Substitutions in a minibinder designed against Nocardia dihydrofolate reductase

The target is dihydrofolate reductase from Nocardia.

Target sequence: MRKVIAAFKISADGKYGGPDGYADWVESWPEDFGSWLTTQIDACVLGAEFYPLYEQYWSQVEAAPDEIHPFSGRMPTAEDVEWSGFAAKTPHYVVSKTLKSVTWPNTRILPDLDAVAAMKREPGKDIYLIGGPSIAGAAIDAGLVDELRLIVYPLIVGDGKPLFSSAARHAMQLHTIEQLPEGRLSMVYGIGQ

Starting binder sequence: SEGERALEVLERALQEIKEEAERDDSEEAAREILMRAMRLYQEMRKILEGDPELMEEMKRRMQEFFEYLRRKYPSFFAYLFHFF

A model of the two together, with the target as the first chain:
């Protein structure tokens, strides 16, 4: 059965964003996940609110890898370019009851998380659940997420957005833990059965 | 020219988006505004494909506008990289 994998960057006190809902401490490090994801997965799942920006971001990297990216204000890294090529040829699945069409030809709309459960029973590699945090929490509650990867930053945010503010309680099993540069921790958890 | 007229329309559209951004600091506004700016950028790239001088002028104007958006919504742009 295919695994569904979710990955997030959080503060030491469990926040993915500051008091206004944004994460002002996270720098983009696609190299943290790039070669692991491209060798392990063959499908991506994401929410409808997130998909349009995600599609525009990676389409721009693919179309203009030598230009400063409008979203980041930075040149794409080699890892960004690698991911853009992988994403362009990898199936993406947008979970929505209201979205009527998508632009990217490798993308399909799924009506609900039951459709994601059906995907897990088909042959294939693992499935990356990109996010956002709302669909990830719902997928965890539905018992669909098998692996949760966390990168923990050495920061207490205090008054900010909890990663899974509406999720039910779930026990997890620690699989690996690794110290990263800049005082960060990488943790991989298995979730339930 | 057709390209020069397109740049004038772009300038007006960007000014309208900027005024909207100044009135609304919310995450929802930032997301909608960024999507609109990106659609305008992609449309302008198509319109100006055959005119490299106007293409570069359009890119310069859009770069300045995205710099404004990043300054206006700094946490939102950092948040986007959290999930990409």
């Amino acid at each position: 059965m295919r695994k569904v994998i979710a990955a997030f960057k959080i503060s030491a006190d469990g926040k993915y964003g500051g008091p206004d809902g944004y994460a002002d401490w996270v720098e983009s490090w696609p190299e943290d996940f790039g070669s692991w994801l491209t060798t392990q997965i063959d499908a991506c799942v994401l929410g409808a609110e997130f998909y349009p920006l995600y599609e525009q971001y990676w389409s721009q990297v693919e179309a203009a890898p030598d230009e400063i990216h409008p979203f980041s204000g930075r040149m794409p890294t080699a890892e960004d370019v690698e991911w853009s090529g992988f994403a362009a040829k990898t199936p993406h699945y947008v979970v929505s009851k209201t979205l009527k069409s998508v632009t990217w030809p490798n993308t399909r709309i799924l009506p609900d998380l039951d459709a994601v459960a059906a995907m897990k029973r088909e042959p294939g590699k693992d499935i990356y659940l990109i996010g956002g945090p709302s669909i990830a929490g719902a997928a965890i509650d539905a018992g669909l997420v098998d692996e949760l990867r966390l990168i923990v930053y050495p920061l207490i945010v205090g008054d900010g957005k909890p990663l899974f503010s509406s999720a039910a309680r779930h026990a997890m099993q620690l699989h690996t833990i690794e110290q990263l540069p800049e005082g960060r921790l990488s943790m991989v958890y298995g979730i339930g059965q | 020219s057709e390209g020069e007229r397109a740049l004038e329309v772009l300038e007006r559209a960007l000014q309208e988006i900027k005024e909207e951004a100044e009135r609304d600091d919310s995450e929802e506004a930032a997301r909608e505004i960024l999507m609109r700016a990106m659609r305008l950028y992609q449309e302008m790239r198509k319109i100006l494909e055959g005119d490299p001088e106007l293409m570069e002028e359009m890119k310069r104007r859009m770069q300045e506008f995205f710099e404004y958006l990043r300054r206006k919504y700094p946490s939102f742009f950092a948040y986007l990289f959290h999930f990409f």

All structures and effects are computed rather than measured, with each effect derived by comparing predicted interfaces.

The first candidate is M35L/Q42R, in the binder's second helix, where M35 packs against target P52 and L53 and Q42 only grazes target Q60. The pair is expected to strengthen the complex and becomes the working design. L35 keeps the methionine's partners, while R42 lies against target Q56 and hydrogen-bonds to its backbone. That added contact may explain the gain, although neither substitution is tested alone.

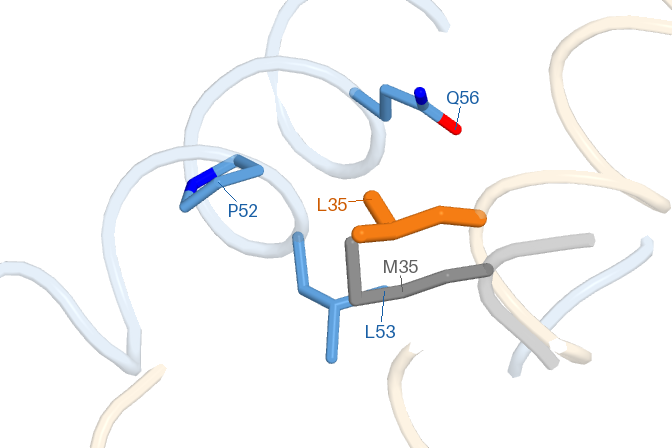
M35L beside target P52, L53 and Q56, with the old side chain in gray, the new one in orange and target residues in blue. In every panel, a dashed line is a polar contact in that particular model; the description keeps to bonds found in a majority of the models.

R42H/F66Y changes that arginine and a third-helix phenylalanine resting on target P70. The variant's predicted grip loosens greatly, and it is dropped. Y66 still meets P70, but H42 finds no stable partner, and binder M38 and R70 lose contacts with P70. Histidine may be too short to replace arginine here, though the tyrosine could also contribute.

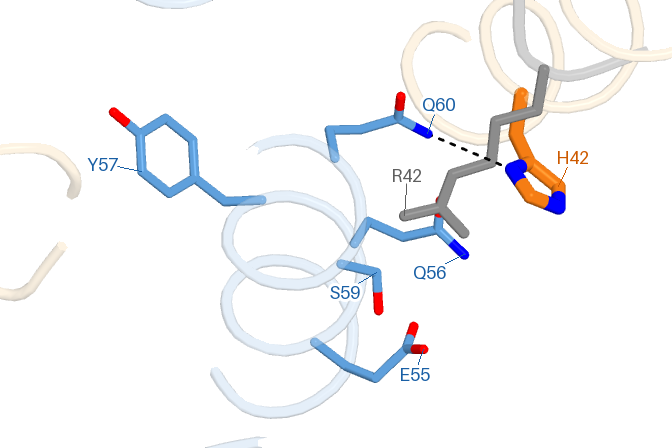
R42H with target E55, Q56, Y57, S59 and Q60.

Y79F removes a hydroxyl from a fourth-helix ring that contacts target F50 and P133. The modelled complex shows essentially unchanged binding, so Y79 stays. F79 keeps both partners and adds target G132, suggesting that the ring matters more than its hydroxyl.

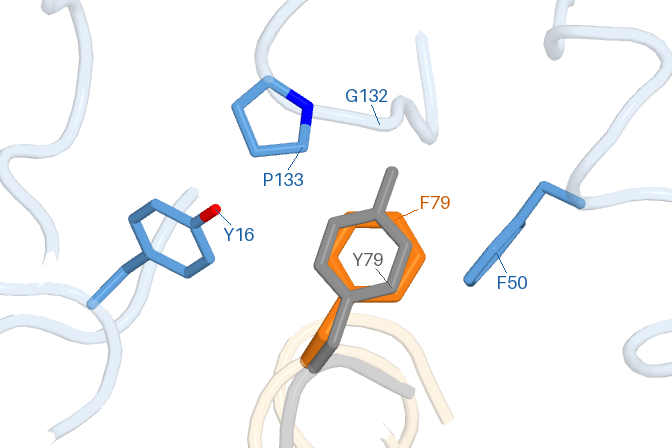
Y79F with target Y16, F50, G132 and P133.

F77L replaces another ring in that helix, one packed against target F71. Predicted affinity is neither gained nor lost to any clear degree, and F77 is retained. L77 hardly reaches F71, but binder F66 now contacts it, perhaps compensating.

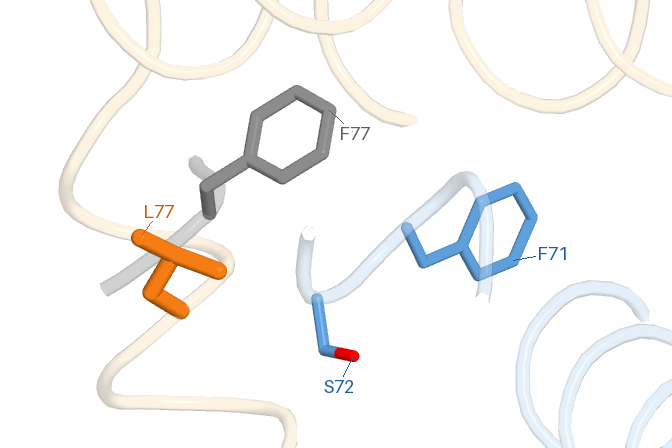
F77L with target F71 and S72.

In R70L/F76W, the outgoing arginine hydrogen-bonds to the backbone of target P70 and F71 and lies against S72, while the phenylalanine touches target L53. The model indicates impaired binding, and the pair is set aside. W76 preserves the L53 contact, whereas L70 makes no lasting contact. Leucine's side chain cannot donate hydrogen bonds, a plausible cause, although the bulkier tryptophan cannot be excluded.

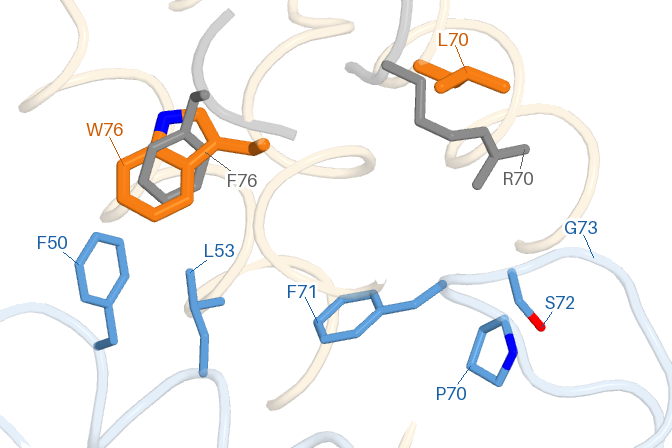
R70L and F76W with target F50, L53, P70, F71, S72 and G73.

F84L alters the binder's last residue, which sits among target L53, Y54, Y57 and F71. It is expected to strengthen the complex and joins the working design. L84 packs against Y54 and Y57 and forms a backbone hydrogen bond to target W29, while binder E27 regains a salt bridge to target K161 present in the starting design. The smaller side chain may let the terminus settle more comfortably among the aromatic rings.

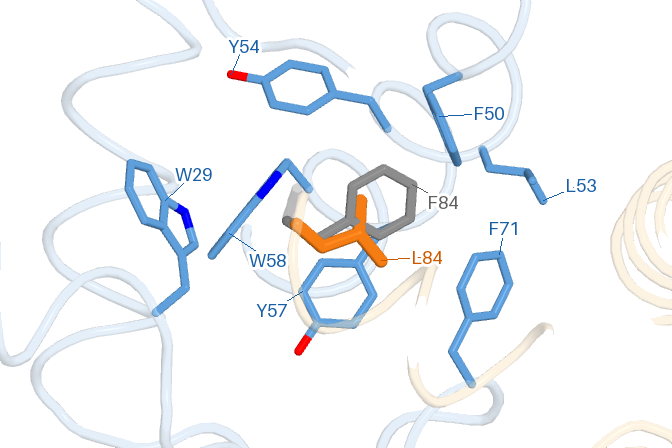
F84L with target W29, F50, L53, Y54, Y57, W58 and F71.

F83R puts a charge on the neighboring residue, whose ring contacts target F8, Y16, F50, G131, G132 and P133. The modelled grip loosens, and F83 is kept. Arginine still reaches the aromatic residues but loses the stretch from G131 to P133. This largely nonpolar pocket probably suits a flat hydrophobic ring better than a flexible, charged chain.

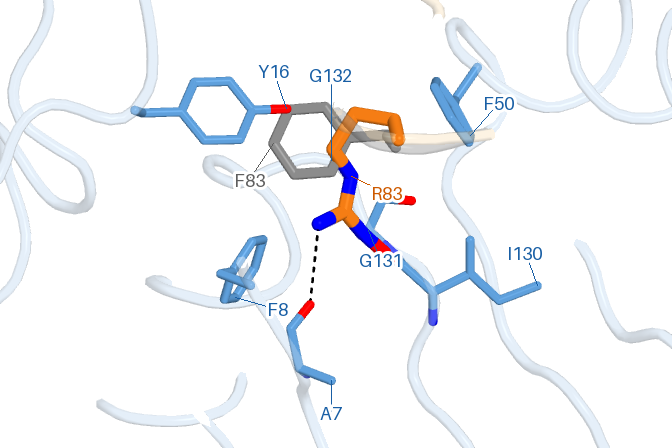
F83R with target A7, F8, Y16, F50, I130, G131 and G132.

R31H/R42H replaces second-helix arginines, R31 lying against target E49 and L53, and R42 against target Q56. The complex shows impaired binding in the prediction, and both arginines remain. H31 hydrogen-bonds to the E49 backbone and H42 to Q56, so new hydrogen bonds do not guarantee a gain. Losing positive charge near target E49 and E55 may outweigh them.

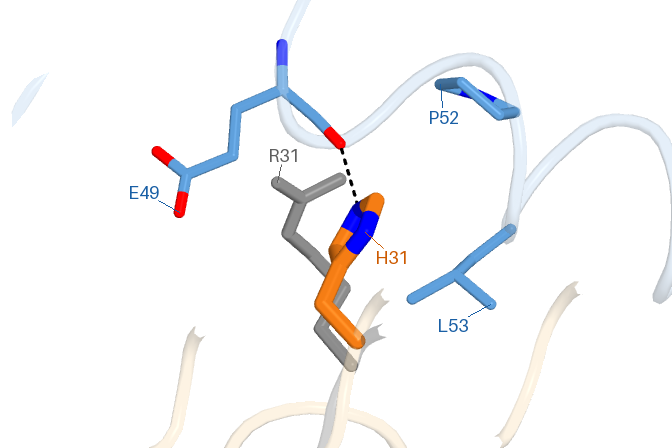
R31H with target E49, P52 and L53.

L34R/F81Y changes residues that both touch target F71, with L34 also meeting target L53 and F81 target S72. Much predicted affinity is lost, and the candidate is discarded. The binder shifts on the target: R34 keeps only F71, and Y81 merely brushes target K9. A charge on the hydrophobic face of the second helix could drive this rearrangement, as could the added hydroxyl.

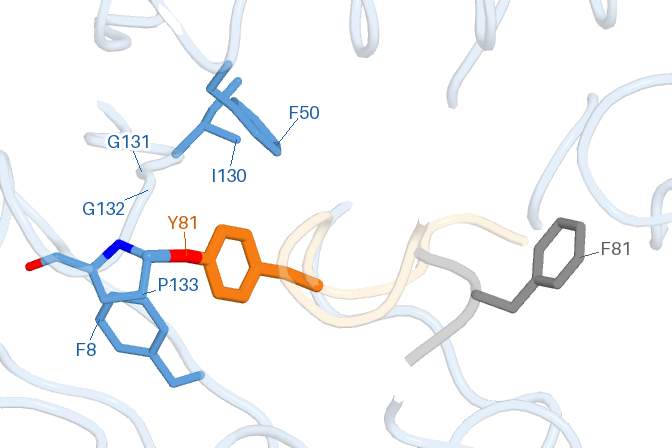
F81Y with target F8, F50, I130, G131, G132 and P133, the old binder overlaid on the new pose.

A78L/F83K enlarges a fourth-helix alanine next to target Y22 and A23 and replaces the ring in the pocket lined by target F8 and Y16. The model indicates severely impaired binding, so neither is adopted. L78 contacts Y16 and A23, while K83 leaves the pocket for target F33. Given the F83R result, the vacated pocket is a likely contributor, though leucine's share is unknown.

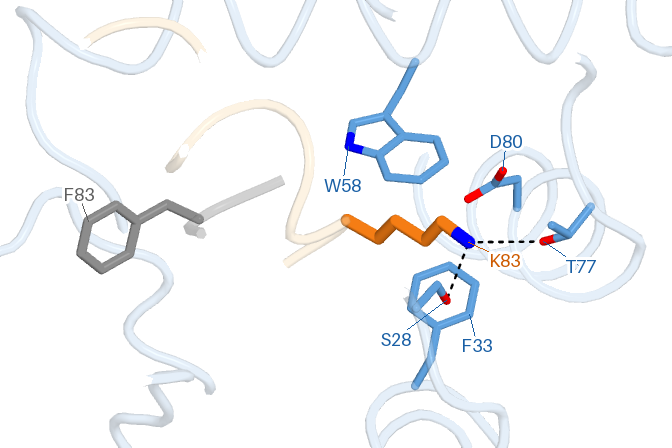
F83K with target S28, F33, W58, T77 and D80, the old binder overlaid on the new pose.

F81M exchanges the ring against target F71 and S72 for a flexible nonpolar chain. It is expected to leave the complex about as stable as before and is not carried forward. M81 keeps both partners and adds target Y57, suggesting that this position does not need an aromatic residue.

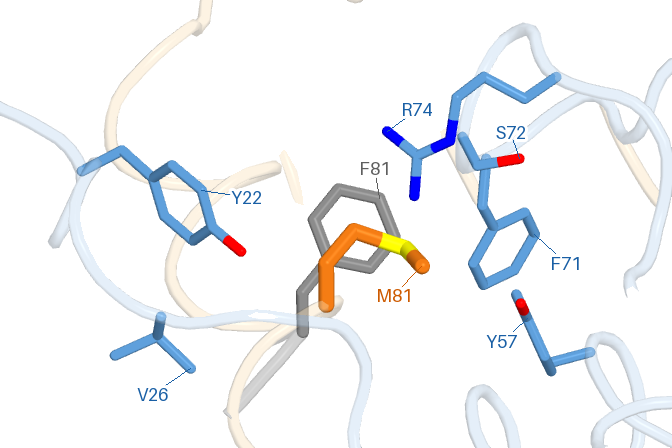
F81M with target Y22, V26, Y57, F71, S72 and R74.

R70E/F81Y alters residues that share the target loop from P70 to S72, the arginine hydrogen-bonding to its backbone and the phenylalanine packing against it. The predicted grip loosens, and the working design stands. Both new residues leave the loop, E70 skimming target Y22 and Y81 resting on it. Glutamate cannot donate hydrogen bonds to backbone carbonyls, and tyrosine again fails to hold F71, so either may be responsible.

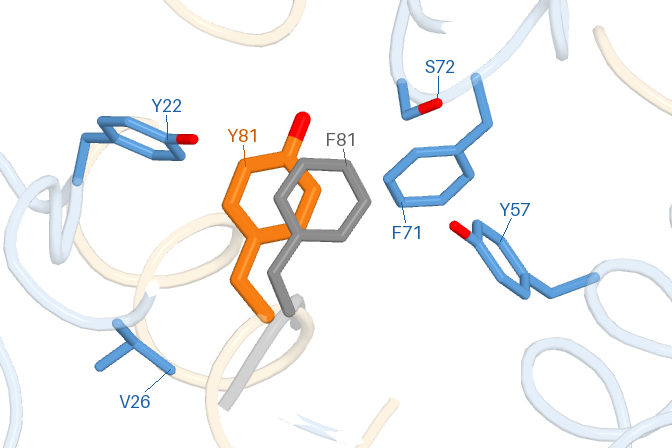
F81Y with target Y22, V26, Y57, F71 and S72.

In A78S/H82R, the alanine borders target Y22 and A23, while the fourth-helix histidine contacts target F8, K9 and Y16 and hydrogen-bonds to the K9 backbone. The modelled complex shows impaired binding, and the pair is rejected. S78 hydrogen-bonds to the A23 backbone, and R82 trades F8 and K9 for target V26 and a bond to the Y16 backbone. Arginine may fit this space less well than the compact histidine, but the contacts leave the cause unclear.

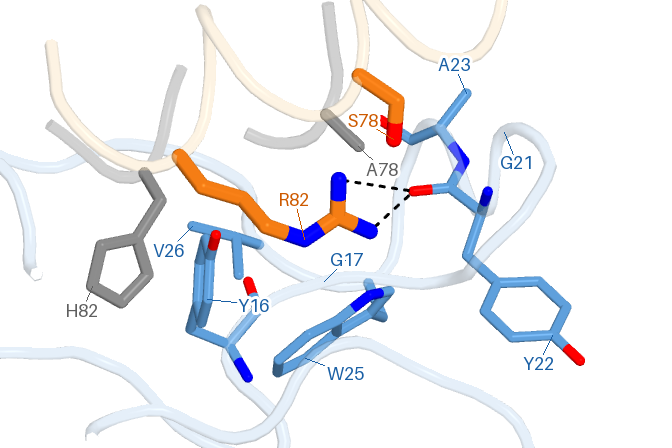
H82R and A78S with target Y16, G17, G21, Y22, A23, W25 and V26.

Q63L/F81L replaces a third-helix glutamine that scarcely reaches target I68, along with the ring on target F71 and S72. Predicted affinity is gained, and both substitutions enter the working design. L63 packs against target I68 and P70, while L81 preserves the ring's contacts. Extra nonpolar coverage of this loop is a plausible reason, although neither leucine is assessed separately.

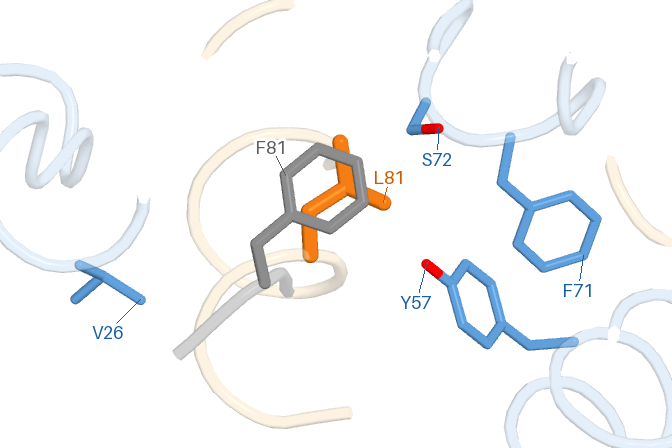
F81L with target V26, Y57, F71 and S72.

R39Y/A78K changes a second-helix arginine in marginal contact with target Q56 and the alanine now lying against target G21 and Y22. The model indicates impaired binding, and neither is kept. Y39 remains marginal, K78 keeps only Y22, and binder F76 loses target L53. Lysine may be too large for this close approach, though the effect of Y39 is unresolved.

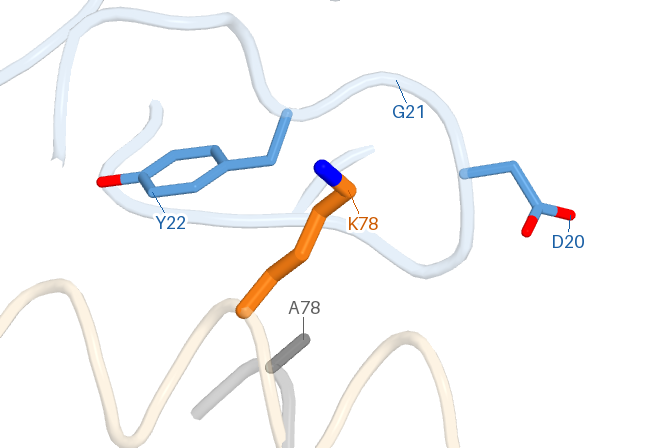
A78K with target D20, G21 and Y22.

F66H/F83Q makes polar replacements for the ring on target P70 and the ring in the target's F8 and Y16 pocket. The pair is expected to weaken the complex greatly and is dropped. H66 keeps P70 and adds target F71, whereas Q83 contacts target F8, F50 and G132 but loses Y16, G131 and P133. Poorer filling of the pocket would agree with the other position 83 variants, although H66 may add to the loss.

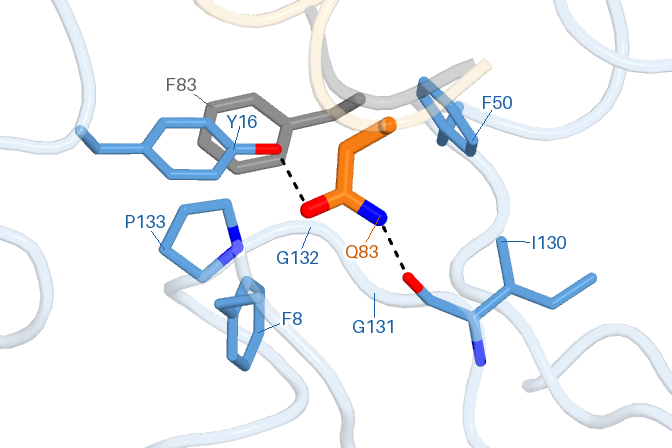
F83Q with target F8, Y16, F50, I130, G131, G132 and P133.

The best design overall is M35L/Q42R/Q63L/F81L/F84L, which has a confidently modelled interface and is predicted to bind far better than the starting binder.

Final binder sequence: SEGERALEVLERALQEIKEEAERDDSEEAAREILLRAMRLYREMRKILEGDPELMEEMKRRMLEFFEYLRRKYPSFFAYLLHFL

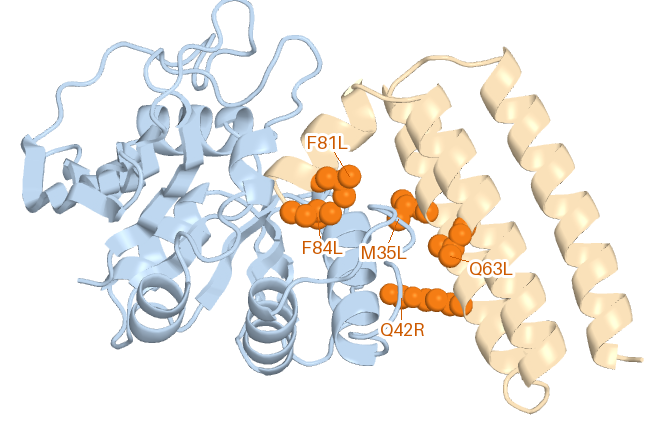
The final complex, with the target in pale blue, the binder in pale orange and side chains that differ from the start as orange spheres.

The predictions favor a hydrophobic binder face with charged residues at its edge. Binder F83 fills the pocket formed by target F8, Y16 and G131 to P133, and every variant with a charged or polar residue there fares worse. Leucine is preferred to phenylalanine at binder position 84, against target Y54 and Y57. Binder L34, L35, M38, L63, F66, L80 and L81 cover the target surface around L53 and from I68 to S72, while position 77 tolerates leucine and position 79 phenylalanine.

At the edge, the models favor binder R31 beside target E49, R42 in a salt bridge with target E55, and R70 hydrogen-bonding to the backbone of target P70 and F71. Binder R45 and K59, never varied, pair with target E67. On the weaker evidence of paired substitutions, the predictions also favor keeping binder A78 and H82 and avoiding a charge at 34, histidine at 42, tyrosine at 81 and more polar rings at 66.